User: The target is an acetyltransferase (GNAT) domain-containing protein from Tenacibaculum.

Target sequence: MIYKETHALSEFEKEAVRLLWNNEYPEIIQQKSKAEFDEYLSQLKNKKHILILKENEVLGWYCDFIRNNELWFAMIIDAKMQGFGEGRKLIQKAKKRNKELNGWVVIENSYLKQNKKEYKSPIEFYKKLGFKIFLNKKLESNEMNAIKIQWKSEDQCH

Starting minibinder: SKMSDKEQLQFLLSIISPELEEDIDNIEDEEALKAILDEVLKMLKEGKSFSEIRKVVKKMIEEAQQ

None of these binders has been made or tested, so all structures and binding effects are predictions.

The first variant changes the binder from D to S at position 25 and L to I at position 44. What happens?

Model: The pair is predicted to be neutral. In helix 2, serine gives up the hydrogen bond from D25 to target N68, while binder E21 gains one to that residue, which may compensate. In helix 3, isoleucine only grazes target I28, as leucine does. The starting design stays.

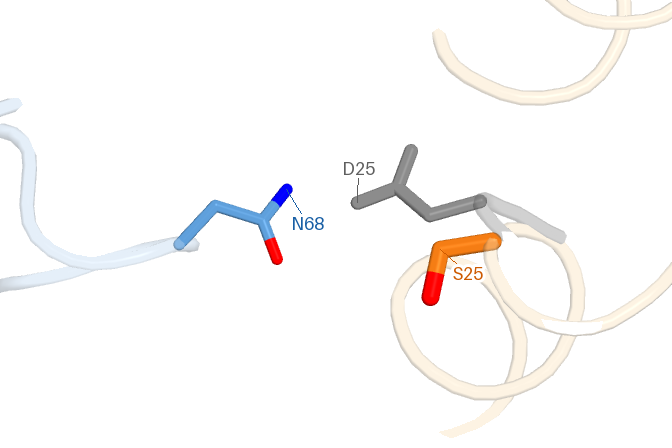
D to S at position 25 beside target N68, with the old side chain gray, the new one orange and target residues blue. In every panel, a dashed line is a polar contact in that particular model; the text counts only contacts that most of the models share.

User: What about M to W at position 3 with F to L at position 50?

Model: This is also computed to be neutral, and neither is kept. Loop position 3 moves from target K138 and L139 to W104 and K137. In helix 4, leucine loses the ring's contacts with target I29, Q30 and Q31, but rests against E36 and keeps the backbone hydrogen bond to it. Gains and losses may cancel.

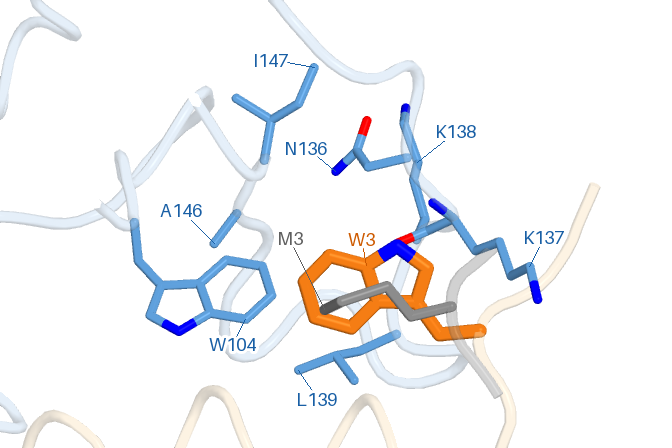
M to W at position 3, with target W104, K137, K138 and L139.

User: And E to R at position 7?

Model: That substitution is predicted to be beneficial and is carried forward. In helix 1, glutamate forms a salt bridge with target K137, whereas arginine lies against target W104 and N136. Binder Q10 also settles onto W104. Arginine's flat, charged end suits aromatic rings, which may contribute.

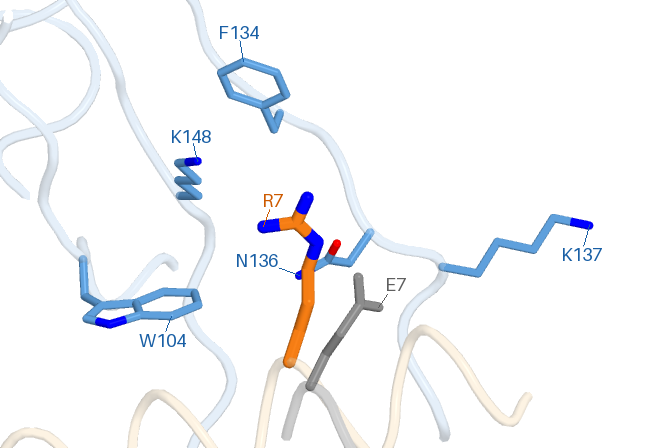
E to R at position 7, with target W104, N136 and K137.

User: With R7 in the binder, what does E to Y at position 22 do?

Model: It is predicted to destabilize the complex, so glutamate stays. This helix 2 residue pairs with the charge of target K45, touches R67 and N68, and hydrogen-bonds to the N68 backbone. Tyrosine retains only packing against N68, suggesting that a bulky, uncharged ring fits this basic patch poorly.

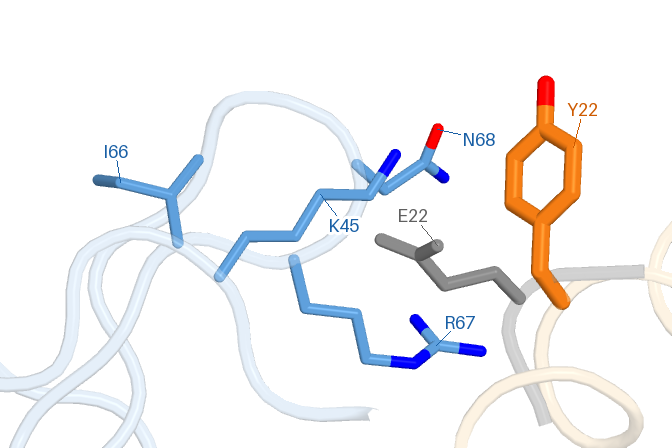
E to Y at position 22, with target K45, R67 and N68.

User: How does Q to L at position 10 fare?

Model: It is computed to be unfavorable and is dropped. Glutamine in helix 1 rests on target W104, which leucine hardly reaches. Binder E21 also loses its hydrogen bond to W104, and binder E22 its salt bridge to target K45, so the cost may be partly indirect.

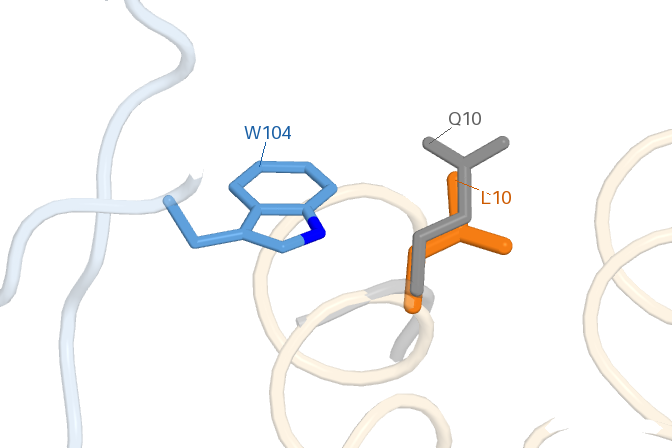
Q to L at position 10, with target W104.

User: Suppose R to P at position 7 comes with E to A at position 22?

Model: The predicted effect is neutral, leaving the best design so far unchanged. Proline still touches target W104 but not N136. Alanine loses the salt bridge to target K45, though its backbone hydrogen-bonds to N68. The contacts don't explain why these losses are tolerated.

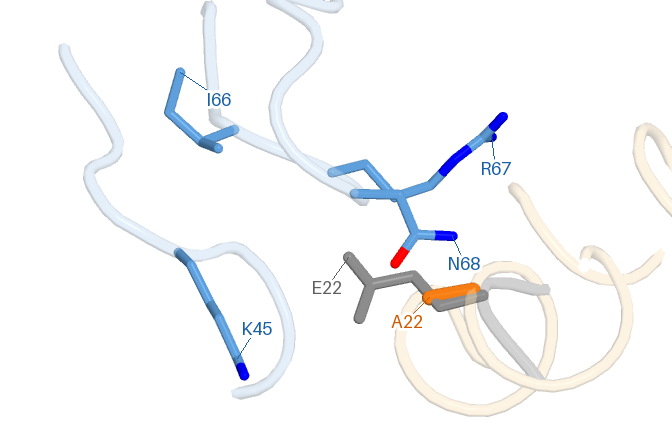
E to A at position 22, with target K45, R67 and N68.

User: What comes of F to W at position 11?

Model: It is computed to be neutral, and phenylalanine remains. From helix 1, either ring sits against target W104, V106, M144 and A146. This hydrophobic patch seems to accept the larger ring without offering it new partners.

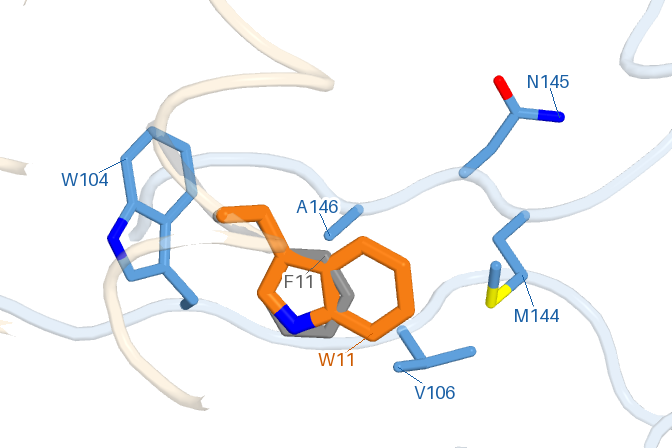
F to W at position 11, with target W104, V106, M144 and A146.

User: And F to V at position 50?

Model: Valine is predicted to be strongly deleterious and is rejected. Phenylalanine covers target I29, Q30 and Q31, but the variant cannot be placed reliably on the target, so its contacts are unknown. Valine may be too short, or its branching near the backbone may suit helix 4 poorly.

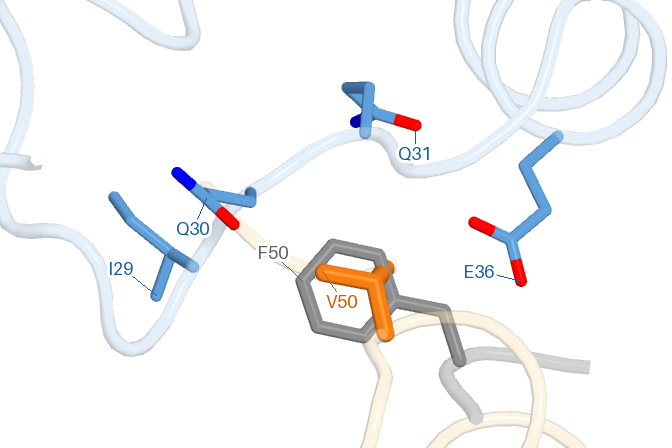
F to V at position 50, with target I29, Q30, Q31 and E36.

User: What does I to Y at position 15 do?

Model: It is predicted to destabilize the complex greatly, so isoleucine stays in helix 1. Tyrosine keeps the contacts with target W21 and I29 and adds Y25, while binder E22 loses its hydrogen bond to the target N68 backbone. A large ring with a polar tip may fit this hydrophobic site badly, despite touching more of it.

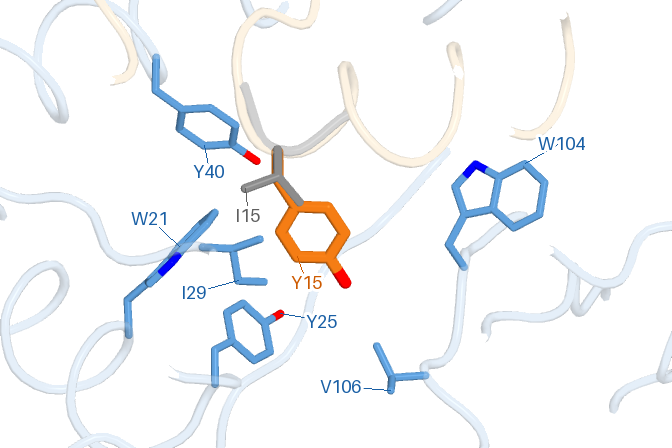
I to Y at position 15, with target W21, Y25 and I29.

User: How about L to N at position 44?

Model: The computed effect is unfavorable, and leucine is retained. Asparagine sits more closely against target I28 and hydrogen-bonds to its backbone. However, binder Q10 and E21 lose interactions with target W104, and binder E22 loses its bond to the target N68 backbone. Those losses may outweigh the local gain.

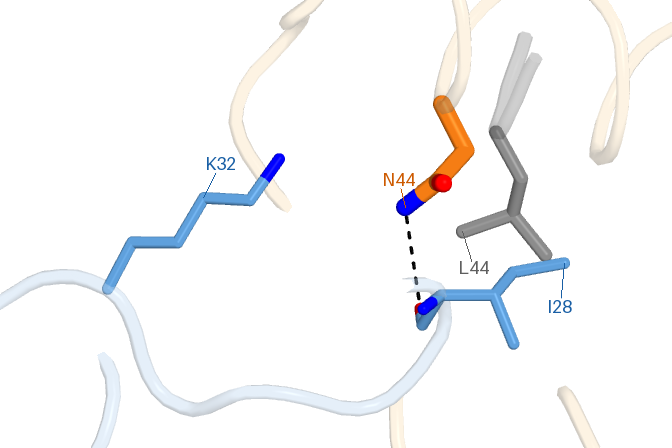
L to N at position 44, with target I28 and K32.

User: And S to T at position 49?

Model: This variant is predicted to be neutral and is not adopted. The loop serine only brushes target E36, whereas threonine hydrogen-bonds to it. Such a bond may gain little because it replaces bonds to water.

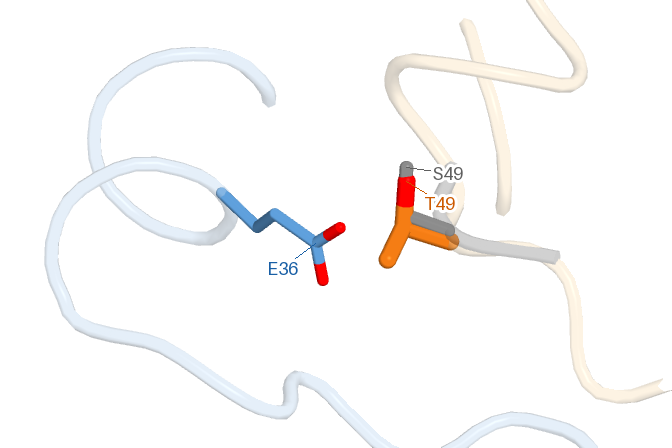
S to T at position 49, with target E36.

User: What happens with S to T at position 14 plus K to P at position 45?

Model: Together they are computed to be highly unfavorable, and both are discarded. Binder S14 in helix 1 lightly touches target Y40 and W104, and binder K45 in helix 3 forms a salt bridge with target E143. The variant has no dependable modelled arrangement on the target. Proline could disrupt its helix and threonine could crowd the interface, but their effects cannot be separated.

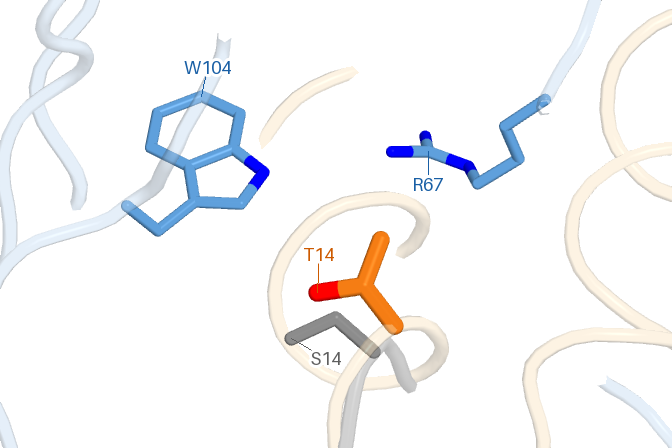
S to T at position 14, with target R67 and W104.

User: What about R to K at position 7 with E to D at position 19?

Model: The combination is predicted to be deleterious and is set aside. Lysine keeps arginine's contact with target W104 but loses N136. In helix 2, aspartate preserves glutamate's packing and backbone hydrogen bond with target Q43. The neutral variant with proline at position 7 also lacks the N136 contact, so that loss is an incomplete explanation.

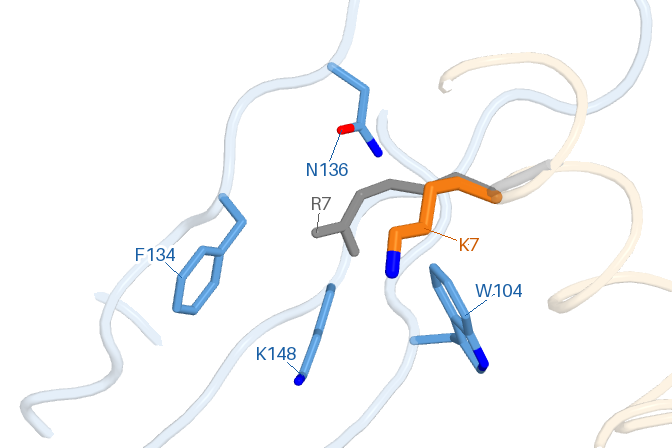
R to K at position 7, with target W104 and N136.

User: How does R to S at position 54 compare?

Model: It is computed to be neutral, so arginine stays. Arginine in helix 4 forms a salt bridge with target E39, while serine makes no lasting contact with the target. That charge pair appears dispensable.

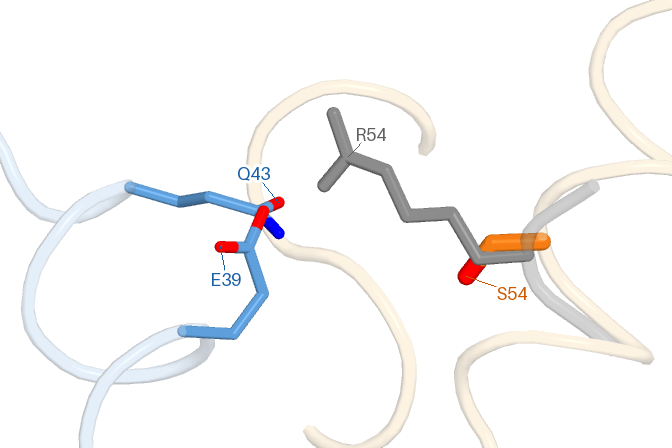
R to S at position 54, with target E39 and Q43.

User: And P to F at position 18?

Model: A strongly deleterious effect is predicted, and proline is kept. In helix 2, proline nestles against target Y40, Q43 and L44. Phenylalanine keeps L44 and bonds to Q43 through its backbone, but leaves Y40 for F65, I66 and R67. Binder F50 also loses contact with target Q30, suggesting that the bulky ring shifts the binder.

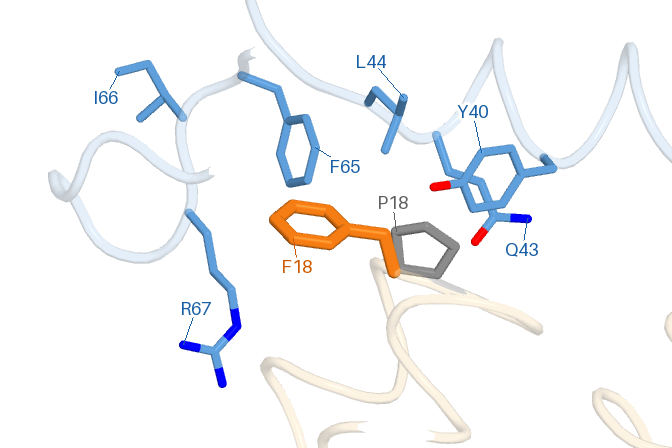
P to F at position 18, with target Y40, Q43, L44, F65, I66 and R67.

User: What does F to Y at position 50 do?

Model: It is predicted to stabilize the complex and joins R7 in the best design so far. The ring still meets target Q30 and Q31, trades packing on I29 for E36, and now hydrogen-bonds to the Q30 backbone. The backbone of binder I15 also gains a bond to target Q31. The hydroxyl plausibly helps by giving this polar loop a partner while the ring preserves packing.

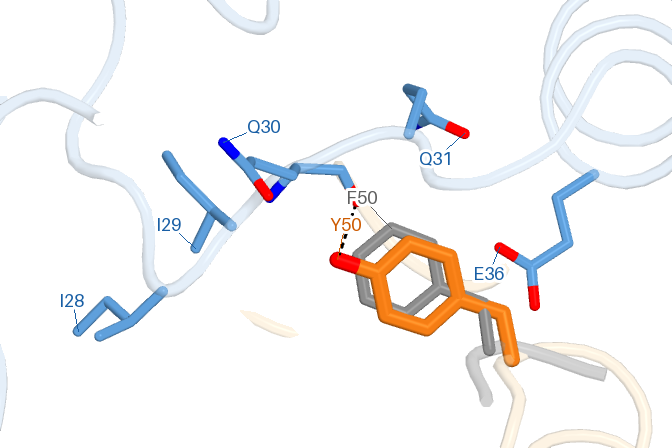
F to Y at position 50, with target I29, Q30, Q31 and E36.

User: What about L to F at position 12 with E to D at position 21?

Model: This pair is computed to be favorable, and both are carried forward. Leucine in helix 1 has no persistent target contact, whereas phenylalanine reaches the hydrophobic target residues I29 and M144. In helix 2, aspartate keeps the salt bridge to target R67 and adds a backbone hydrogen bond to it, losing glutamate's bond to target W104. Either substitution, or both, could supply the benefit.

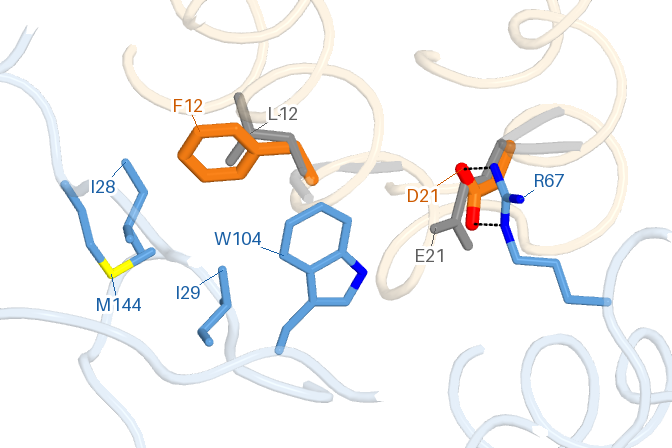
E to D at position 21 and L to F at position 12, with target I29, R67, W104 and M144.

User: And R to A at position 7 with S to A at position 17?

Model: They are predicted to destabilize the complex severely, so neither is kept. Alanine at position 7 still touches target W104, but loop position 17 loses its hydrogen bond to target Q43. Binder D21 also loses its backbone bond to target R67, and binder E22 its salt bridge to target K45. This polar network may loosen, though neither substitution can be blamed alone.

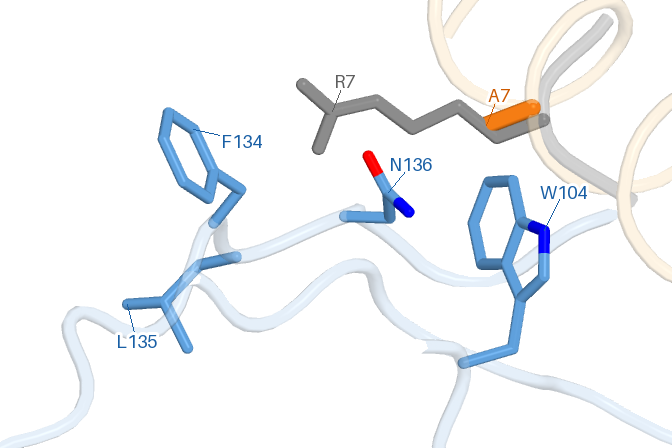
R to A at position 7, with target W104, F134 and N136.

User: Which design is best overall?

Model: It combines E to R at position 7, L to F at position 12, E to D at position 21 and F to Y at position 50. Relative to the start, these are together computed to be highly favorable.

Final sequence: SKMSDKRQLQFFLSIISPELDEDIDNIEDEEALKAILDEVLKMLKEGKSYSEIRKVVKKMIEEAQQ

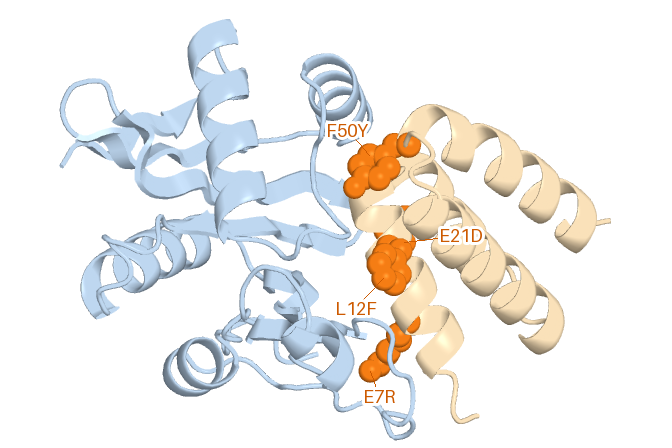
The whole final complex, with the target pale blue, the binder pale orange and side chains that differ from the start as orange spheres.

User: What does this target want from a binder?

Model: The predictions favor a hydrophobic face on helix 1: an aromatic residue at position 11 against target W104, V106, M144 and A146, and isoleucine at 15 against target W21 and I29. Nearby, they favor arginine at 7 and glutamine at 10 against target W104. Phenylalanine at 12 extends that face, although its support comes only together with aspartate at 21.

Around helix 2, the favored design has serine at 17 bonding to target Q43, compact proline at 18 against target Y40 and L44, and acidic residues at 21 and 22 facing target R67 and K45. At position 50, the predictions prefer tyrosine, which both packs and hydrogen-bonds at target Q30.

They disfavor the aromatic replacements at binder positions 15, 18 and 22, as well as leucine at 10, asparagine at 44 and valine at 50. The paired substitutions at 14 and 45, 7 and 19, and 7 and 17 are also best avoided. An added contact is not always predicted to help, especially when others are lost elsewhere in the interface.